Scientist: How does a nanobody grip a surface where greasy valines and phenylalanines lie beside charged arginine and glutamate? That is the problem posed by the strands and loops of this site on a BON domain-containing protein from Rhizobium.

The target sequence is MVFKERTFFGTDPGDVAADQPADLEARVADTLAAMRDIEASDVSVVSRGNTIVLSGFIGSPDEADRAVEAAKSVEGVNEVVNQLTIPEMRN

The starting nanobody is DVQLVESGGGLVQPGGSLRLSCAYSGSISSFVFQDWYRQAPGKERELVAGILNNGTNSADSTNYADSVKGRFTISRDSAKNTVYLQMNSLKPEDTAVYYCNAEDFDGGEEYDYWGQGTQVTVSS

Colleague: All the structures here are computed, and each change in binding is a prediction, not a measurement. Numbering runs sequentially along each chain, without an antibody scheme.

Initially, binder Val32 and Phe33 in CDR1 and Phe105 in CDR3 cover a patch including target Val46, Val53 and Val81. Binder Leu52 in CDR2 meets target Phe9 and Glu79, while the framework rests against the target's Thr7 to Phe9 loop.

Scientist: What does the substitution Asp112Asn in CDR3 do in the first round?

Colleague: It is predicted to be neutral, so the parent sequence, the best so far, stays. The aspartate grazes target Lys4, whereas asparagine finds no steady partner and the pose shifts.

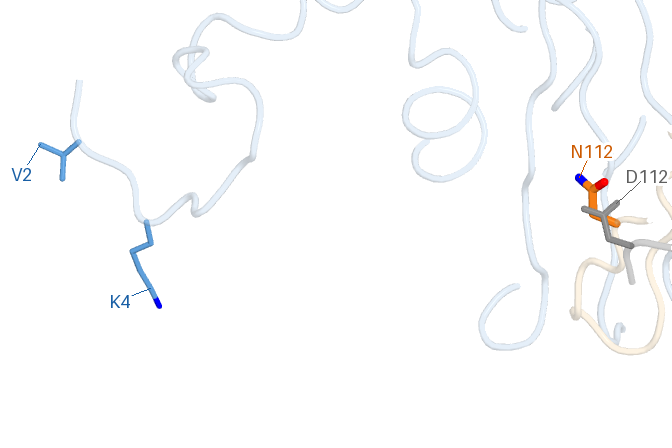
Asp112Asn is shown with target Val2 and Lys4, with the old side chain gray, the new one orange and target residues blue. Only one of the repeated predictions is pictured each time, with dashes for its possible hydrogen bonds; the discussion ignores those that don't recur across predictions.

Scientist: And Ile51Val in CDR2?

Colleague: Predicted binding is essentially unchanged, and the parent stays. Both side chains only brush target Phe9, so the missing carbon probably matters little.

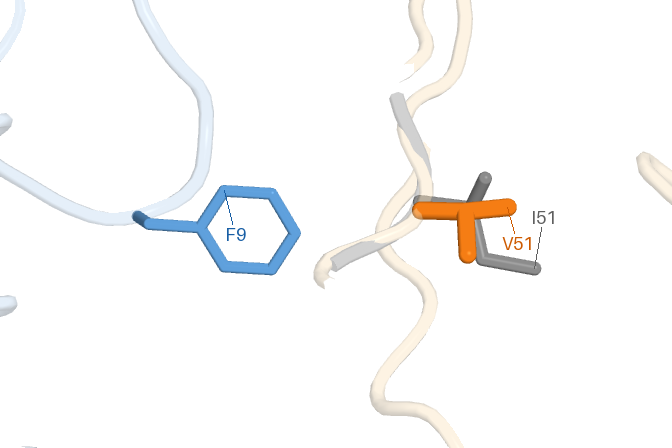
Ile51Val is shown with target Phe9.

Scientist: What about Asn57Thr with Ser58Tyr, also in CDR2?

Colleague: The pair is predicted to be tolerated, but is not kept. Neither position holds the target before or after, although the pose shifts and some packing on target Thr7 and Phe9 disappears.

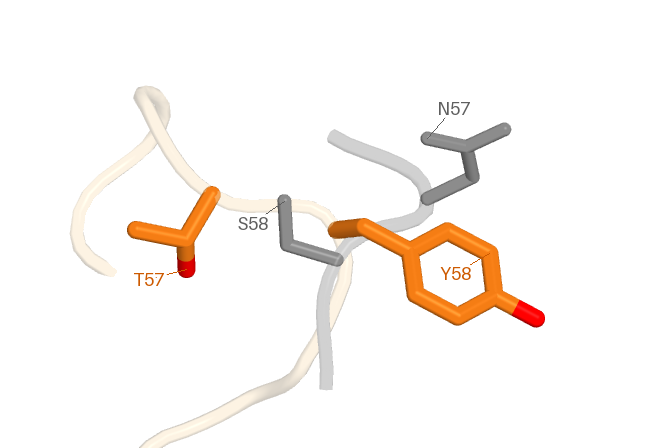
Asn57Thr and Ser58Tyr are shown with the old binder laid onto the new pose.

Scientist: Suppose Ser58Tyr comes with Gln34Val in CDR1?

Colleague: Predicted binding is reduced, so the pair is dropped. Neither original residue has a steady target contact, and the variant cannot be placed reliably. Since Tyr58 is tolerated in the previous round, suspicion falls on Val34, but it is not tested alone.

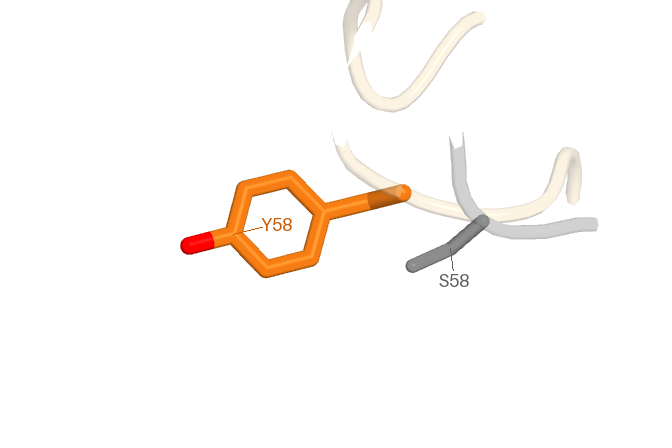
Ser58Tyr is shown on the parent's pose.

Scientist: Back in CDR3, what does Asp112Glu do?

Colleague: It is predicted to be neutral and is not adopted. The longer acid lies against target Lys4, while contacts with the target's Thr7 to Phe9 loop are reshuffled. With aspartate, asparagine and glutamate faring alike, reaching that lysine seems to offer little.

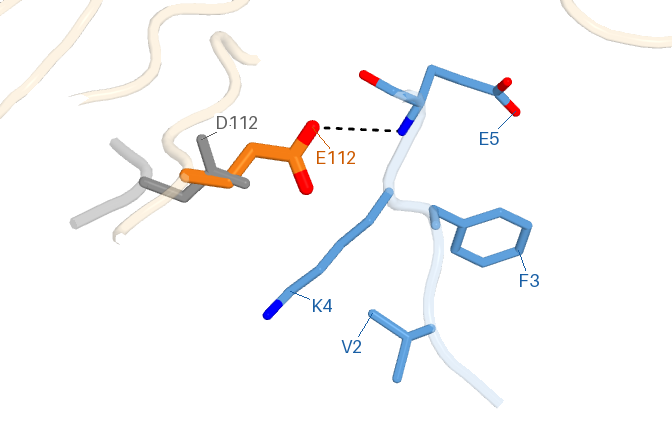
Asp112Glu is shown with target Val2, Phe3, Lys4 and Glu5.

Scientist: How do Val32Tyr in CDR1 and Gly50Ala in CDR2 fare?

Colleague: Together they are predicted to be damaging, leaving no dependable pose, and the parent stands. Binder Val32 ordinarily sits against target Val81 and Gln83, and Gly50 skims target Phe8 and Phe9. Either enlargement could crowd the interface.

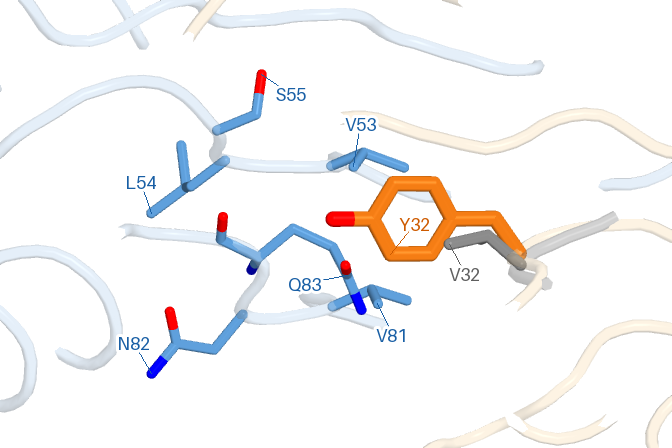
Val32Tyr is shown on the parent's pose, near target Val53, Val81 and Gln83.

Scientist: And Phe33Leu on its own?

Colleague: The modelled interface deteriorates, so phenylalanine stays. Its ring lies among target Phe9, Arg48, Thr51 and Val53, and with leucine the binder's placement becomes uncertain. Being hydrophobic is apparently not enough; a broad, flat ring may be needed to span these residues.

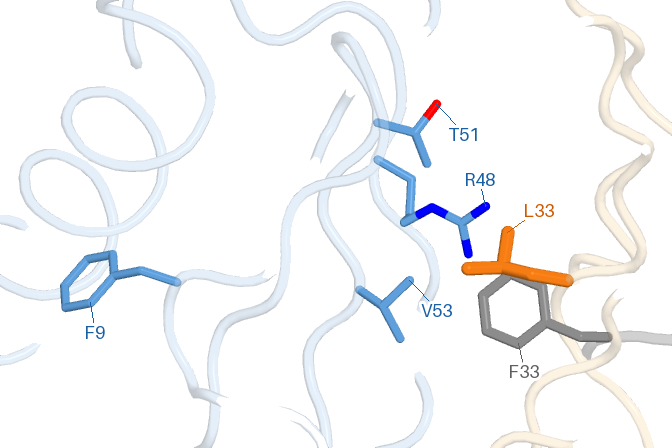
Phe33Leu is shown with target Phe9, Arg48, Thr51 and Val53.

Scientist: What happens with Glu103Trp and Asp112Trp in CDR3?

Colleague: The combination is predicted to be deleterious and is discarded. It removes the acid that forms a salt bridge with target Arg48, and no trustworthy pose emerges. Two bulky rings may fit poorly beside these charged target residues, but their effects cannot be separated.

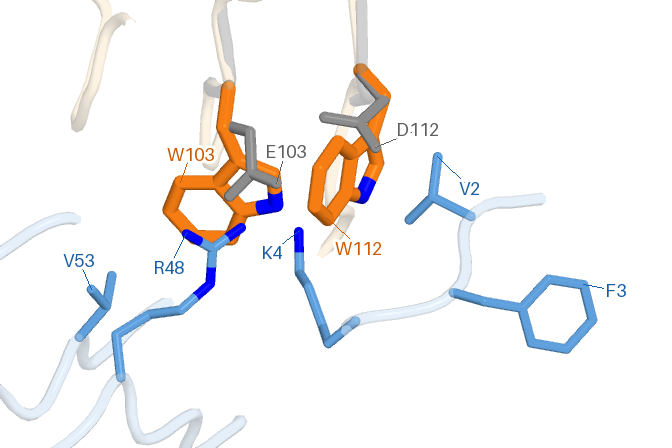
Glu103Trp and Asp112Trp are shown on the parent's pose, near target Lys4, Arg48 and Val53.

Scientist: What about Leu52Tyr in CDR2?

Colleague: Predicted binding is reduced, and leucine remains. It fits between target Phe9 and Glu79, whereas the tyrosine variant has no well-defined pose. The longer, rigid side chain may be too much for that space.

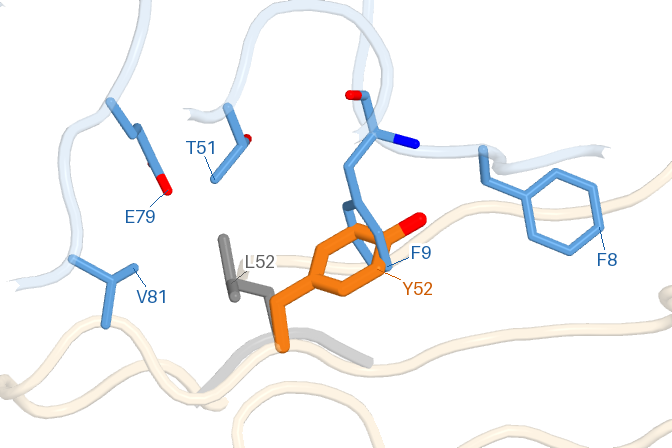
Leu52Tyr is shown on the parent's pose, near target Phe9, Thr51 and Glu79.

Scientist: And Phe33Val with Asp35Leu, both in CDR1?

Colleague: This pair is predicted to be damaging and is left behind, its pose unresolved. Shrinking binder Phe33 plausibly uncovers target Val53 and its neighbours, consistent with the leucine result. Binder Asp35 has no stable contact in the parent, but its replacement could also contribute.

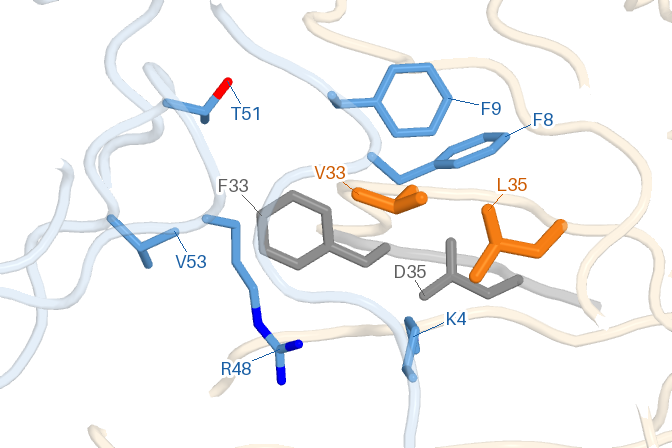
Phe33Val and Asp35Leu are shown near target Phe9, Arg48, Thr51 and Val53.

Scientist: How does Leu52Tyr do alongside Ser30Asn in CDR1?

Colleague: The modelled interface deteriorates, and neither is kept. Binder Ser30 has no lasting hold on the target, and again the variant cannot be positioned with confidence. Tyr52 is the likelier cause, given its effect alone.

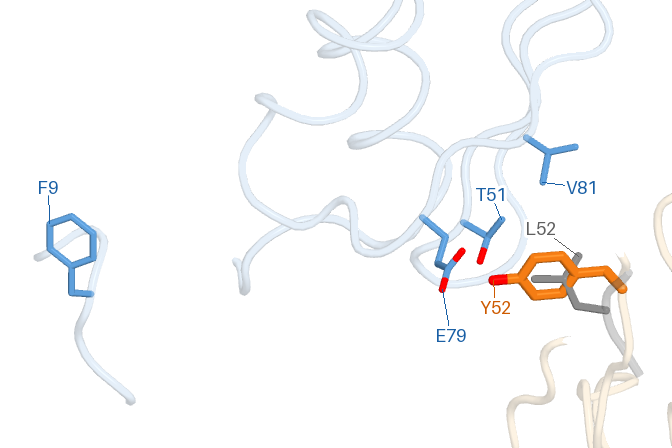
Leu52Tyr is shown with target Phe9, Thr51, Glu79 and Val81.

Scientist: What do Asn53His in CDR2 and Glu103Gln in CDR3 do?

Colleague: They are predicted to be advantageous, and both enter the parent sequence. Binder His53 grazes target Val81, where asparagine has no steady contact, while Gln103 gives up the salt bridge and only brushes target Arg48.

The pose shifts, sacrificing some packing on target Thr7 and Phe9. In exchange, binder Asn54 meets target Val81 and hydrogen-bonds to the backbone of Val80, and binder Asn57 hydrogen-bonds to target Glu79. This grip on the strand may outweigh the losses, though neither substitution can be credited alone.

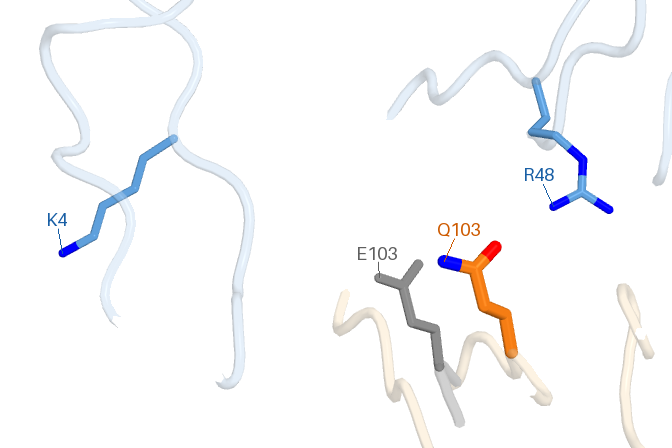
Glu103Gln is shown with target Lys4 and Arg48.

Scientist: On that parent, what does Tyr111Lys in CDR3 do?

Colleague: Predicted binding is improved, and lysine is carried forward. Neither side chain engages the target consistently. The pose moves and binder Phe105 loses touch with target Gln83, so the contacts do not explain the gain.

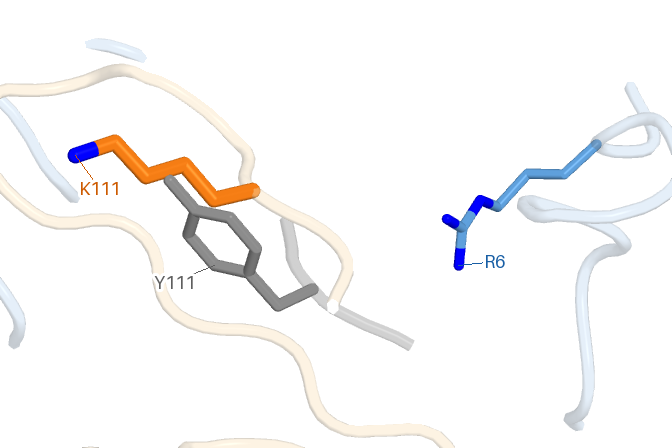
Tyr111Lys is shown with target Arg6.

Scientist: And Gly108Lys in the same loop?

Colleague: It is predicted to be deleterious, so glycine stays. Glycine skims target Ser44, Ser55 and Gly56, while lysine reaches target Phe57 and forms a salt bridge with Asp42. Those contacts look attractive, but the pose also shifts, perhaps at a cost to the overall fit.

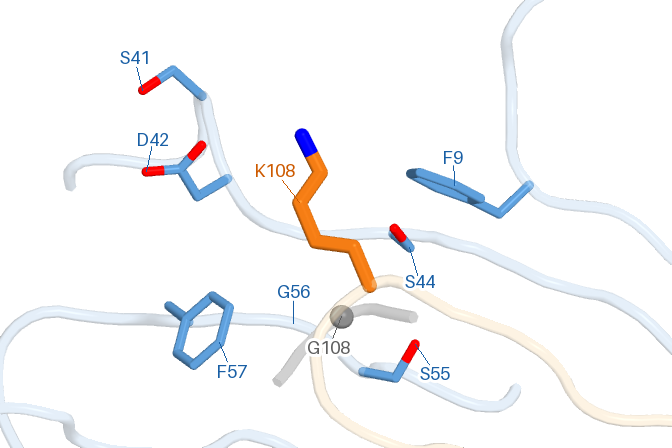
Gly108Lys is shown near target Asp42, Ser44, Ser55, Gly56 and Phe57.

Scientist: What about His53Tyr?

Colleague: Predicted binding is greatly reduced, and histidine is retained. Both rings make only glancing contact with target Val81, but with tyrosine, binder Asn57 loses its hydrogen bond to target Glu79. Position 53 may therefore act indirectly, by shaping CDR2.

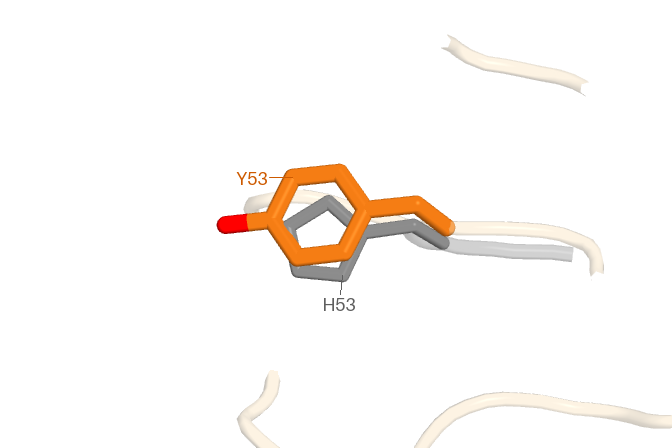
His53Tyr is shown with no target residue close enough to draw.

Scientist: How do Val32His and Leu52Ile fare together?

Colleague: The modelled interface deteriorates sharply, and the parent stands. Binder position 32 leaves target Val81 and Gln83 for Val46 and Val53, with a hydrogen bond to Ser55. Position 52 moves from target Thr51 and Glu79 to Val53 and Val81.

In this displaced pose, binder Asn54 and Asn57 lose their hydrogen bonds to target Glu79, and Asn54 also releases the Val80 backbone. New backbone-mediated bonds at target Asn82 and Gln83 apparently fail to compensate. Either substitution could drive the slide.

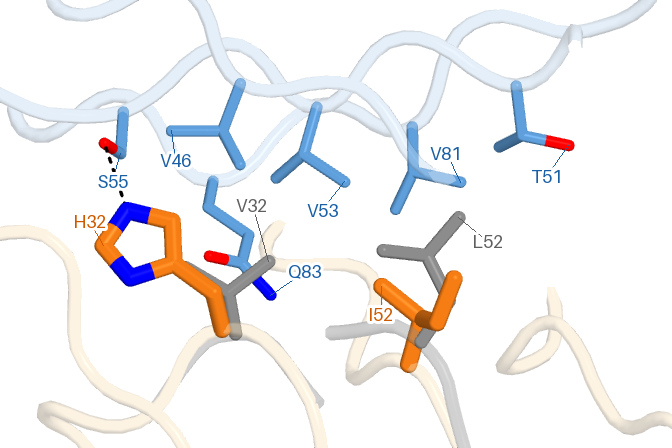
Val32His and Leu52Ile are shown near target Val46, Val53, Ser55 and Val81, with the old binder laid onto the new pose.

Scientist: What does Asn57Lys in CDR2 do?

Colleague: It is predicted to be beneficial and joins the parent sequence. Asparagine's hydrogen bond to target Glu79 gives way to lysine lying against that residue, and the binder's framework Asn63 gains a hydrogen bond to the backbone of target Phe9. A long, positive side chain plausibly suits the acidic neighbour.

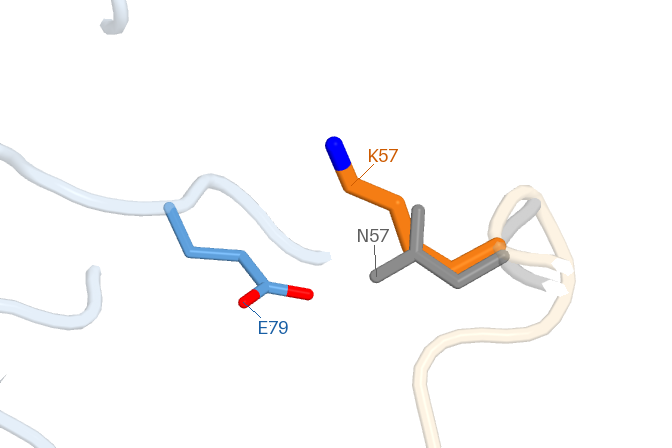
Asn57Lys is shown with target Glu79, with the old binder laid onto the new pose.

Scientist: And Asp104Ala with Lys111Tyr in CDR3?

Colleague: The modelled interface improves, and both are kept. Neither position has a steady target contact before or after, but binder Asn54 gains packing against target Glu79, as does binder Glu110 against target Val46. The effect is presumably indirect. Since the tyrosine reverses an earlier favorable substitution, Ala104 is a tempting explanation, but it is never tested alone.

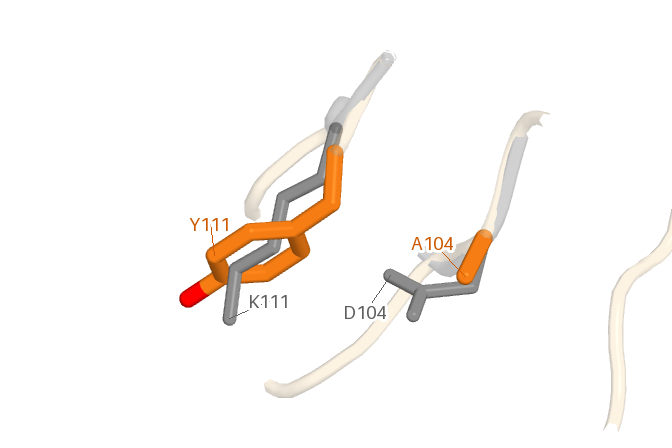
Asp104Ala and Lys111Tyr are shown with no target residue close enough to draw.

Scientist: Which design is best overall?

Colleague: That last one, whose predicted binding is greatly improved over the start, with a confidently modelled interface. It carries Asn53His, Asn57Lys, Glu103Gln and Asp104Ala.

Its sequence is DVQLVESGGGLVQPGGSLRLSCAYSGSISSFVFQDWYRQAPGKERELVAGILHNGTKSADSTNYADSVKGRFTISRDSAKNTVYLQMNSLKPEDTAVYYCNAQAFDGGEEYDYWGQGTQVTVSS

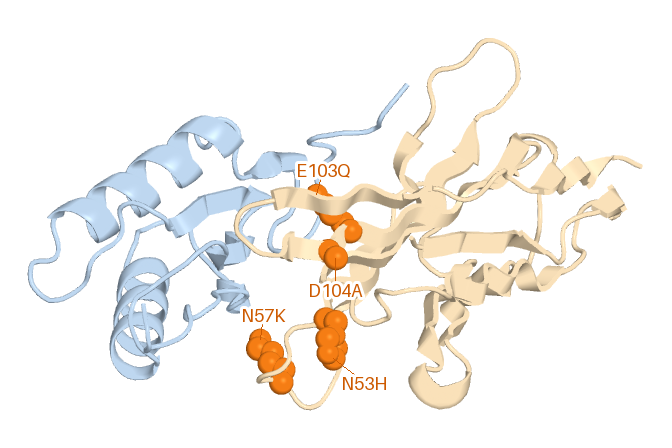
The final complex is shown with the target pale blue, the binder pale orange and side chains that differ from the start as orange spheres.

Scientist: So what does this target want from a binder?

Colleague: The predictions favor a hydrophobic center, with compact Val32, aromatic Phe33 and Phe105 over the target's valines, and Leu52 against target Phe9. The binder's framework Leu47 and Asn63 hold the loop around target Phe8.

Beside that center, they favor polar anchors. Binder Asn54 hydrogen-bonds to target Glu79 and the Val80 backbone, with His53 perhaps supporting the loop. In the final model, binder Lys57 forms a salt bridge with target Glu79, and binder Asp35 forms one with target Arg48, while position 103 is neutral.

They disfavor shrinking Phe33, tyrosine at 52 or 53, lysine at 108, and changes that pull CDR2 away from target Glu79. An extra salt bridge alone is no assurance of better predicted binding.